# Side-chain swaps in an antibody against UPF0102 protein CVV03_03100

The target was UPF0102 protein CVV03_03100 from Bacillota, possibly a single domain of it.

Target sequence: MAISVVFNLNNRFNNRELGALGENLVISILKEKGCAILRQNFRSRYGEIDIVAKDRGSIVFIEVKTRKSTRYGTPEEAVDLRKQKQLRLMALHYLSKHFTPSAGYRFDVYSILLNKDNQPESIKVLENCF

Starting antibody Fv, numbered sequentially along each chain: VH: QVQLQQSDAELVKPGASVKISCKASGYNFTNLLIHWVKQKPEQGLEWIGYIDLSDGRTKYNEKFKGKATLTADKSSSTAYMQLNSLTSEDSAVYFCKMTVPGYWGQGTTLTVSS VL: DIVMTQSQKFMSTSLGNRVSVTCKASQNIGNFLAWFQQKPGQSPKTLIYSASMRHSGVPDRFTGSGSGTDFTLTINNVQSEDLAEYFCQQHQSPPFTFGGGTKLEIK

Backbone model:
């Protein structure tokens, strides 16, 4: 017996699934560029970081923003000041645990817009953006 | 939609060099990696390398170092592959492609013949 | 280098059948695998990325599955236009190697 759960899913976003798709796309891009993926969905009492990667000599802390295409224009790319402070605390926590004091570090934002077929329509990268 | 348009087929003599182009259009991507792939008749596909159109960063398959040189013109969204010291083993169809999103150019046939 | 093996060089089937093309990686590549279709005289066309995600415009009778080292492209309800060669490629790490291909014939 088929249940009506399928019809309910057709009417609503699953934000976790959308976020996971976006993160997987970013990881694919990072691997193409030769970056090492150190962590995915790194969590602590200070919050979470979507991706921690290594790009040459730098540790890169990455926020992924994923949206469906709805109107003209690009999705909001800025990370507000409260989130920036949270990400800096998370980065400090990560670095203190992993003995990389001489490594450079930066914060990158990936902004992904998906079309109805879950294909990337737009991917924007803001490197070292705070 | 994304389109990768490659330059026309080439007929060249052994020892010469050739430069194949791949123009990307219809995209909205900050980082755009253009990969190059070789296909000989009755043989598989070989990855040659990539170039990032945004900053010119390259990565090569070790097998093709010294054979292929990848460059780009960011203002025209065009990637180039130069093949040097051509021999008959370089006769193939050469494709440019993207992986994210997954699009292929139409291919450029290179024939190296005396 | 990561070796990608497609052990079936040729496959033959009938219209409407289900066929499965396999691809094996020499080491764990997670889900960083793509499938391509190439018809004679044409450039490859992307079918599947990230092991299971259909590319835009690809019919839902094409499905990708697997992770780690063992991957499968399944074609349900095979159609005459599915006559092609099918390649896998890993994009876990360079060099981004391809499988040897599987030619599908339709009786």
């Amino acid at each position: 017996m088929a249940i009506s759960v399928v019809f309910n899913l057709n009417n609503r976003f699953n934000n976790r699934e959308l976020g996971a798709l976006g993160e997987n796309l970013v990881i694919s891009i990072l691997k193409e560029k030769g970056c090492a993926i150190l962590r995915q969905n790194f969590r602590s009492r200070y919050g979470e970081i979507d991706i921690v990667a290594k790009d040459r000599g730098s540790i890169v802390f990455i926020e992924v923003k994923t949206r469906k295409s709805t109107r003209y224009g690009t999705p909001e790319e800025a990370v507000d000041l409260r989130k920036q402070k949270q990400l800096r605390l998370m980065a400090l926590h990560y670095l203190s645990k992993h003995f990389t004091p001489s490594a450079g570090y930066r914060f990158d934002v990936y902004s992904i817009l998906l079309n109805k077929d879950n294909q990337p329509e737009s991917i924007k990268v803001l490197e070292n953006c705070f | 939609q994304v389109q990768l348009q490659q330059s026309d087929a080439e007929l060249v003599k052994p020892g010469a060099s050739v430069k194949i182009s791949c123009k990307a259009s219809g995209y909205n991507f900050t980082n755009l990696l253009i990969h190059w792939v070789k296909q000989k008749p009755e043989q598989g596909l070989e990855w040659i390398g990539y170039i990032d159109l945004s900053d010119g960063r390259t990565k090569y398959n070790e097998k093709f170092k010294g054979k292929a040189t990848l460059t780009a013109d960011k203002s025209s969204s065009t990637a180039y592959m130069q093949l040097n010291s051509l021999t008959s083993e370089d006769s193939a169809v050469y494709f440019c492609k993207m992986t994210v999103p997954g699009y292929w150019g139409q291919g450029t046939t290179l024939t190296v013949s005396s | 280098d990561i070796v990608m093996t497609q052990s079936q060089k040729f496959m033959s089937t009938s219209l409407g059948n289900r066929v499965s093309v396999t691809c094996k990686a020499s080491q764990n590549i997670g889900n960083f695998l793509a499938w391509f279709q190439q018809k004679p005289g044409q450039s490859p066309k992307t079918l599947i990325y990230s092991a299971s995600m259909r590319h835009s415009g690809v019919p839902d009778r094409f499905t990708g599955s697997g992770s780690g080292t063992d991957f499968t492209l399944t074609i349900n309800n095979v159609q005459s236009e599915d006559l092609a060669e099918y390649f896998c490629q890993q994009h876990q790490s360079p060099p981004f190697t391809f499988g040897g291909g599987t030619k599908l014939e339709i009786k």

Every structure and effect on binding described here came from a model's prediction of the interface, not from measurement.

## 1. Heavy-chain T30V and H35N, light-chain F32V and H55R

These swaps were predicted to impair binding, so the starting antibody remained the working design. Heavy-chain Thr30 had hydrogen-bonded to the backbone of target Ile123 and Val125, and His35 to target Glu32. Light-chain Phe32 had rested on target Ile27, Ser28 and Lys31, and His55 on target Gln119. Valine lacks both threonine's hydroxyl and phenylalanine's broad face, but the mutant could not be placed reliably, and no single swap could be blamed.

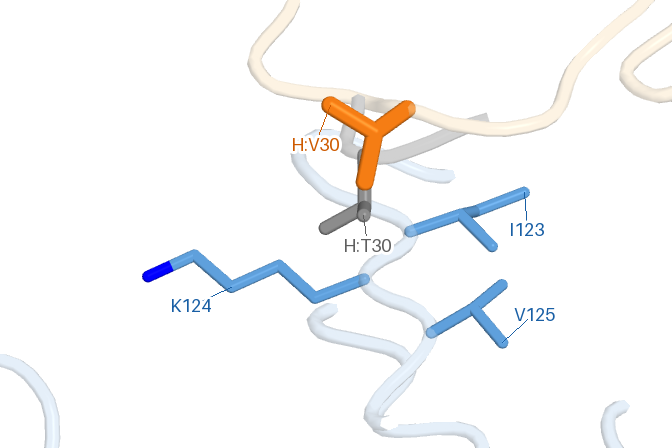
Heavy-chain T30V beside target Ile123, Lys124 and Val125, with the old side chain gray, the new one orange and the target's residues blue. Only one of the repeated predictions is pictured each time, with dashes for its possible hydrogen bonds; the text goes by what most predictions agree on, which may be fewer bonds.

## 2. Light-chain Q92D

Q92D made the antibody more likely to bind, by the model, and was carried forward. In CDR-L3, Gln92 had hydrogen-bonded to target Lys31 and leaned against it, whereas Asp92 formed a salt bridge. A shorter polar side chain may meet this lysine more comfortably, although length and charge changed together. The gain came despite losses elsewhere, including the salt bridge between heavy-chain Asp52 and target Lys33.

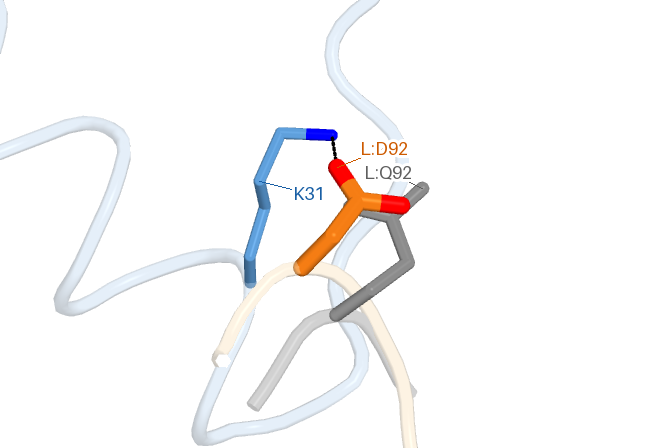
Light-chain Q92D with target Lys31.

## 3. Heavy-chain F29I, Y50F and D52N, light-chain F32V

This combination was predicted to impair binding severely and was dropped. Heavy-chain Phe29 had lain against target Pro120, Ser122 and Ile123, Tyr50 had hydrogen-bonded to the backbone of target Glu32, and Asp52 had only grazed target Lys33. The swaps removed the Tyr50 hydroxyl and the rings of heavy-chain Phe29 and light-chain Phe32. Any of those losses could have mattered, but no dependable pose emerged to show which.

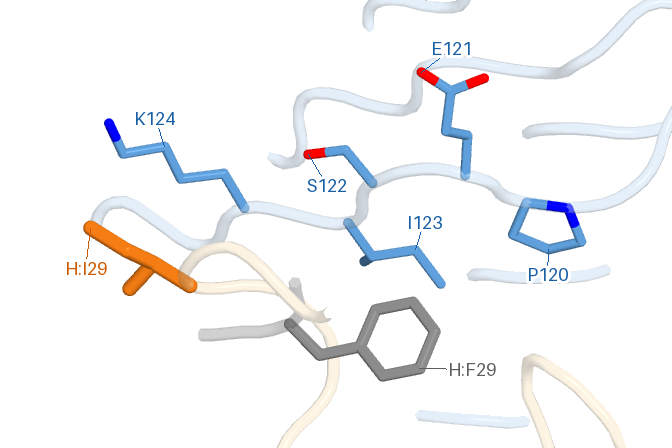
Heavy-chain F29I with target residues Pro120 through Lys124.

## 4. Heavy-chain D52N, light-chain N31F, F32Y and S56D

By the model, this mutant was far less likely to bind than the working design, which was kept. Light-chain Asn31 had hydrogen-bonded to target Asn24, a bond that a phenylalanine side chain cannot make. Light-chain Ser56 had hydrogen-bonded to target Asp117, so an aspartate there risked repulsion. F32Y added a hydroxyl to a ring already packed on the target's helix. These explanations remained conjecture, since the mutant's position on the target was uncertain.

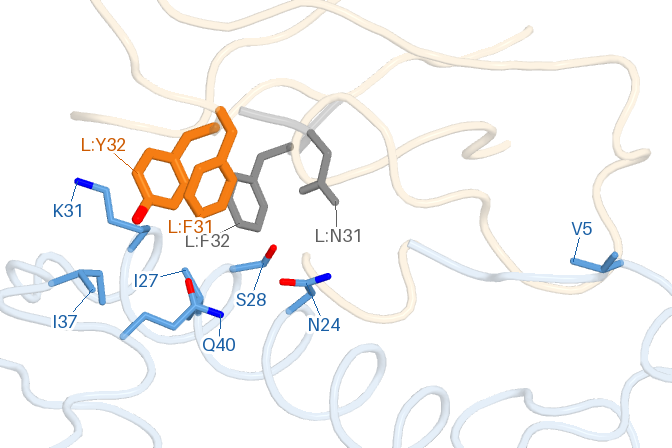
Light-chain F32Y and N31F with target residues including Asn24, Ile27, Ser28 and Lys31.

## 5. Heavy-chain N28S and L33Q, light-chain Y49L and H55S

A large predicted impairment of binding followed these swaps, and none was retained. Heavy-chain Asn28 had hydrogen-bonded to target Ser122 and Ile123, while Leu33 had packed against target Lys33. Light-chain Tyr49, a framework residue, had hydrogen-bonded to target Gln119 and the backbone of Asn118; His55 had only brushed Gln119. Leucine cannot reproduce tyrosine's polar contacts, and serine has less reach than asparagine. Without a trustworthy model of the complex, their separate effects stayed unknown.

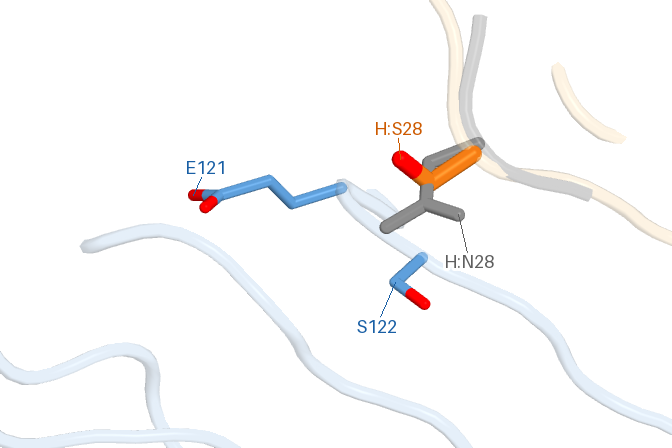
Heavy-chain N28S with target Glu121 and Ser122.

## 6. Light-chain F96K

F96K alone left the antibody much less likely to bind, by the model, and was discarded. Phe96 in CDR-L3 had packed on target Glu32. Lysine might seem a natural partner for glutamate, yet the model found no convincing arrangement for the mutant. The ring probably supplied a firm nonpolar surface that a flexible, charged side chain could not replace. An opposite charge nearby does not guarantee a salt bridge.

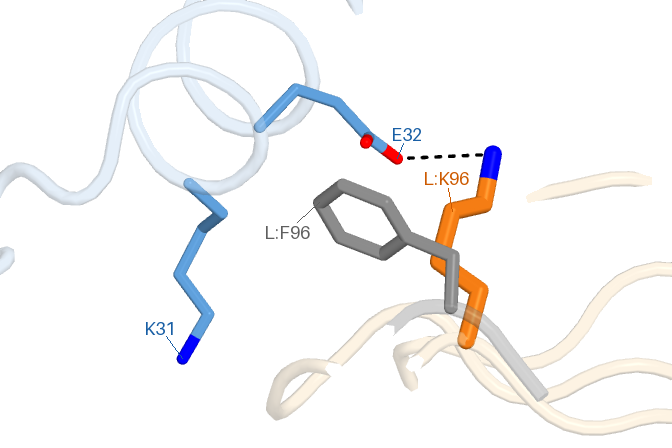
Light-chain F96K with target Lys31 and Glu32.

## 7. Heavy-chain T99L

T99L was predicted to improve binding and joined Q92D in the working design. Thr99 in CDR-H3 had made only marginal contact with target Glu32, whereas the larger leucine packed against it. Glutamate has a nonpolar stem beneath its charged tip, and leucine plausibly covered that stem while heavy-chain His35 supplied a hydrogen bond.

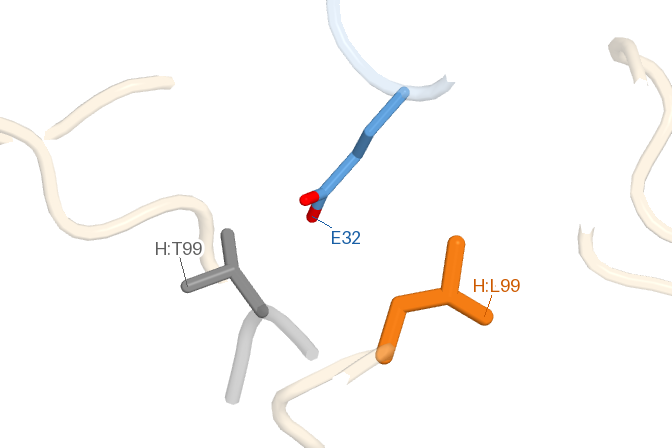
Heavy-chain T99L with target Glu32.

## 8. Heavy-chain V100I

Predicted binding was essentially unchanged by V100I, so valine stayed. Val100 had skimmed target Leu25, and isoleucine skimmed both Leu25 and Ser28. The extra carbon apparently added little useful packing. A salt bridge also appeared between heavy-chain Arg57 and target Asp55, with no evident net benefit.

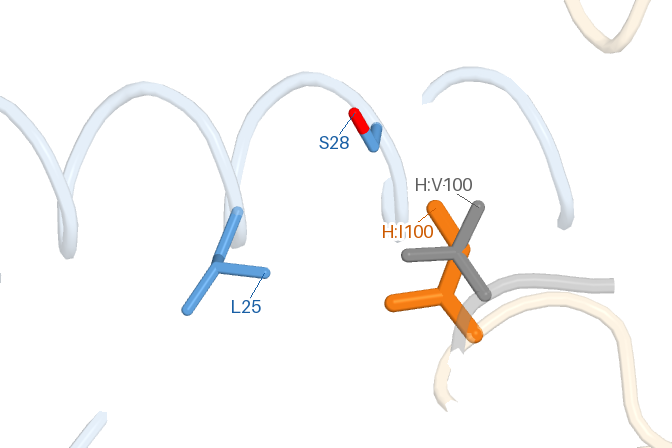
Heavy-chain V100I with target Leu25 and Ser28.

## 9. Heavy-chain L33Q and L99S, light-chain N31F and F32E

The model judged this mutant less likely to bind, and it was set aside. Heavy-chain Leu33 and Leu99 had both packed on target Glu32. Gln33 kept that packing and added a hydrogen bond to the glutamate's backbone, while Ser99 traded packing for a hydrogen bond. Light-chain Glu32 hydrogen-bonded to target Ser28 but lost the phenylalanine's contact with Ile27, and light-chain Phe31 gave up the bond to target Asn24.

Elsewhere, heavy-chain His35 lost its hydrogen bond to target Glu32, and heavy-chain Asn31 lost contact with target Lys33. Taken together, the new polar contacts seemed a poor exchange for the packing and bonds they displaced.

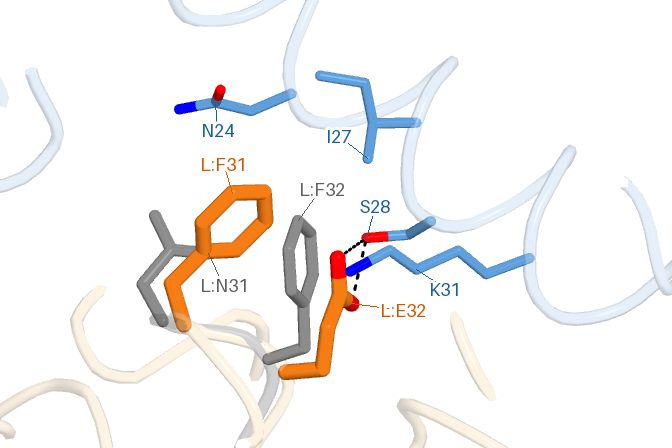
Light-chain F32E and N31F with target Asn24, Ile27, Ser28 and Lys31.

## 10. Heavy-chain F29Y, N31D and D52S, light-chain H55F

Together these swaps were predicted to improve binding, and all entered the working design. Heavy-chain Tyr29 preserved phenylalanine's packing on target Ser122 and Ile123 and added a hydrogen bond to the backbone of Pro120. Heavy-chain Asp31 formed a salt bridge with target Lys33 where asparagine had made a hydrogen bond, and heavy-chain Leu33 regained its packing on that lysine.

Heavy-chain position 52 had no lasting target contact before or after, and light-chain position 55 still only grazed target Gln119. The CDR-H1 changes offered the most visible explanation, but no swap was tested alone.

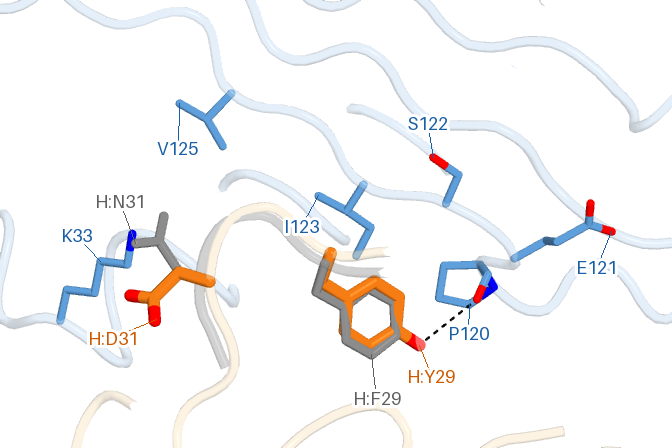
Heavy-chain F29Y and N31D with target residues including Lys33, Pro120, Ser122 and Ile123.

## 11. Heavy-chain L33V

L33V left the antibody about as likely to bind, by the model, and was not adopted. Leucine had packed on target Glu32 and Lys33, while the shorter valine reached only Glu32. Packing against the lysine from this position therefore seemed dispensable.

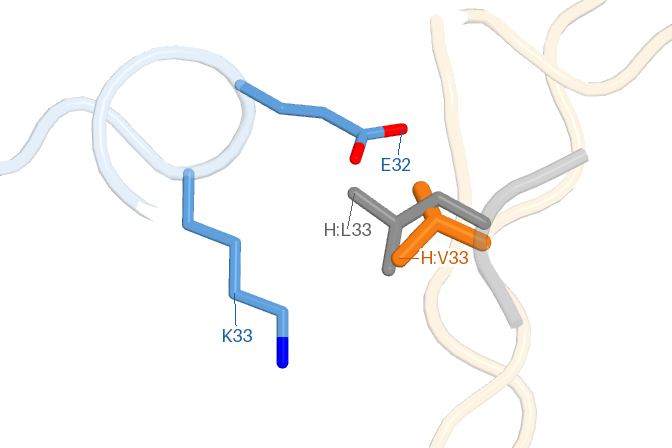
Heavy-chain L33V with target Glu32 and Lys33.

## 12. Heavy-chain T30D

T30D was predicted neither to improve nor to impair binding appreciably, and threonine remained. Aspartate kept the hydrogen bonds to the backbone of target Ile123 and Val125 and gained a salt bridge with Lys124. However, it lost threonine's packing on Val125, and heavy-chain Asn28 lost a backbone hydrogen bond to target Ser122. The gains and losses may have cancelled.

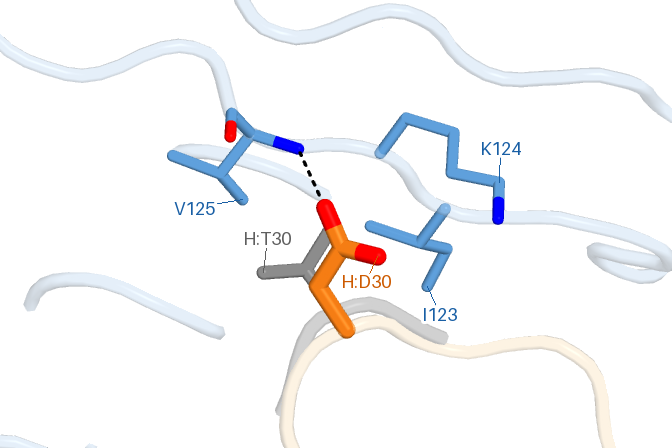
Heavy-chain T30D with target Ile123, Lys124 and Val125.

## 13. Heavy-chain N28Q and H35V, light-chain G30W and N31I

With these swaps the antibody was far less likely to bind, by the model, and the working design stood. Heavy-chain Asn28 had hydrogen-bonded to target Ser122, Ile123 and Lys124, and the longer glutamine may have fitted poorly. H35V and N31I removed the polar groups that had bonded to target Glu32 and Asn24, respectively. G30W put a bulky ring where glycine had made no steady contact. The complex could not be modelled with confidence, leaving the cause unresolved.

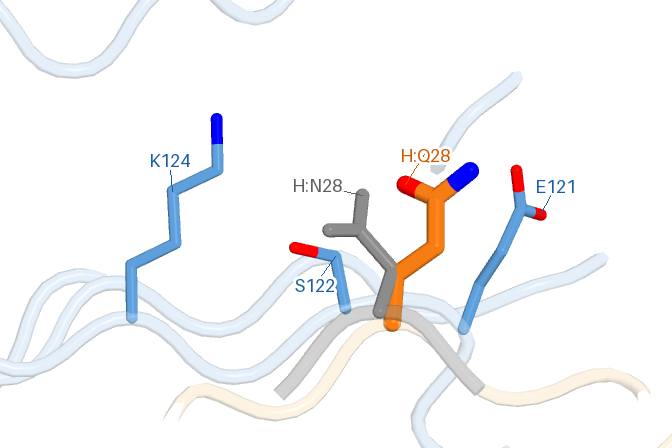
Heavy-chain N28Q with target Glu121, Ser122 and Lys124.

## 14. Light-chain D92N

The model saw little difference in binding with D92N, so aspartate was kept. Asparagine replaced the salt bridge to target Lys31 with a hydrogen bond. Since the two side chains are nearly the same size, the earlier gain over glutamine may have owed more to length than to charge.

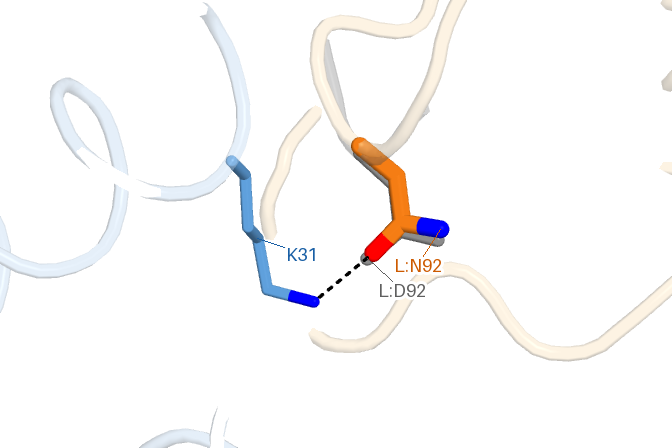
Light-chain D92N with target Lys31.

## 15. Heavy-chain R57K

Swapping in lysine had no clear predicted effect on binding, and arginine stayed. Both side chains placed a positive charge near target Arg56. Any repulsion presumably persisted, so this mutant did not test whether removing it would help.

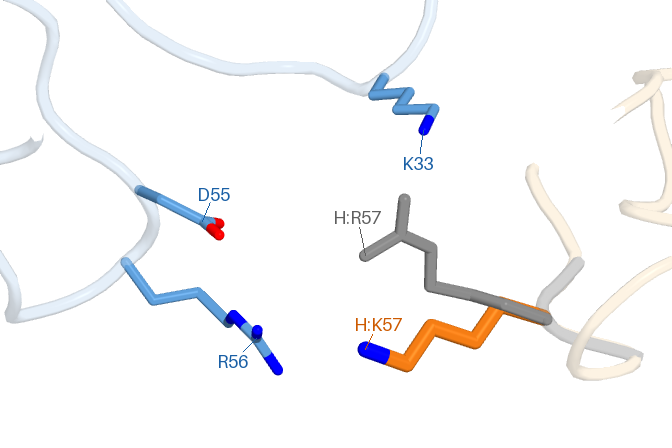
Heavy-chain R57K with target Lys33, Asp55 and Arg56.

## 16. Heavy-chain Y29F and S54N, light-chain H91E and P94A

This mutant was roughly as likely to bind as the working design, by the model, and did not replace it. Heavy-chain Phe29 lost tyrosine's hydrogen bond to target Pro120 but still packed on Ser122 and Ile123. Heavy-chain position 54 made no steady contact either way, and light-chain positions 91 and 94 touched the target faintly at most. The tyrosine hydroxyl thus looked nonessential, although new contacts elsewhere, such as heavy-chain Val100 against target Ile29, could have masked its loss.

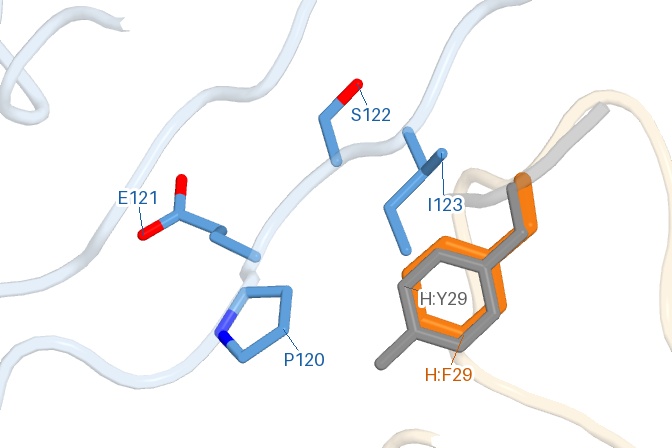
Heavy-chain Y29F with target Pro120, Glu121, Ser122 and Ile123.

## What the predictions favor for this target

The best design was mutant 10, carrying heavy-chain F29Y, N31D, D52S and T99L with light-chain H55F and Q92D. It had a confidently modelled interface and was far more likely to bind than the starting antibody, by the model.

Final sequence: VH: QVQLQQSDAELVKPGASVKISCKASGYNYTDLLIHWVKQKPEQGLEWIGYISLSDGRTKYNEKFKGKATLTADKSSSTAYMQLNSLTSEDSAVYFCKMLVPGYWGQGTTLTVSS VL: DIVMTQSQKFMSTSLGNRVSVTCKASQNIGNFLAWFQQKPGQSPKTLIYSASMRFSGVPDRFTGSGSGTDFTLTINNVQSEDLAEYFCQQHDSPPFTFGGGTKLEIK

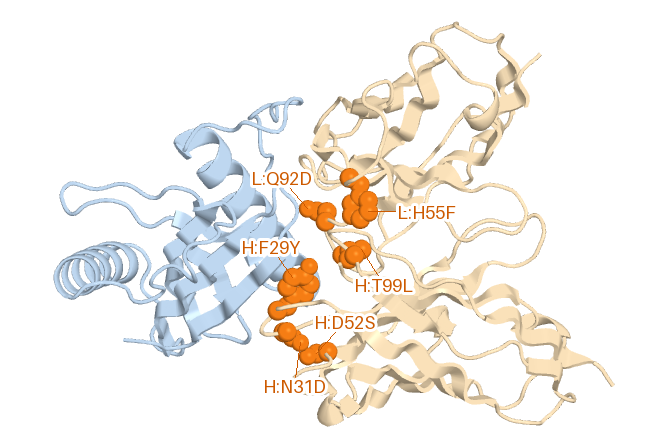
The final complex, with the target pale blue, the antibody pale orange and the side chains that differ from the start as orange spheres.

On the target's helix, the predictions favor surrounding Glu32 with nonpolar side chains, notably heavy-chain Leu99 and light-chain Phe96, while heavy-chain His35 and Tyr50 provide hydrogen bonds. Target Lys31 suits a short polar partner, Asp or Asn, at light-chain 92. The best design also paired target Lys33 with heavy-chain Asp31, laid light-chain Phe32 across target Ile27, Ser28 and Lys31, and bonded light-chain Asn31 to target Asn24.

Along the target's strand from Ser122 to Val125, the favored arrangement has backbone pairing through heavy-chain 28 and 30, an aromatic ring at 29, and Thr or Asp at 30. Light-chain Tyr49 and Ser56 offer hydroxyls to the adjoining target loop at Gln119 and Asp117.

The clearest thing to avoid is lysine in place of light-chain Phe96. The predictions also disfavor replacing several packed rings or hydrogen-bonding side chains at once, though those mutants did not reveal which losses mattered most.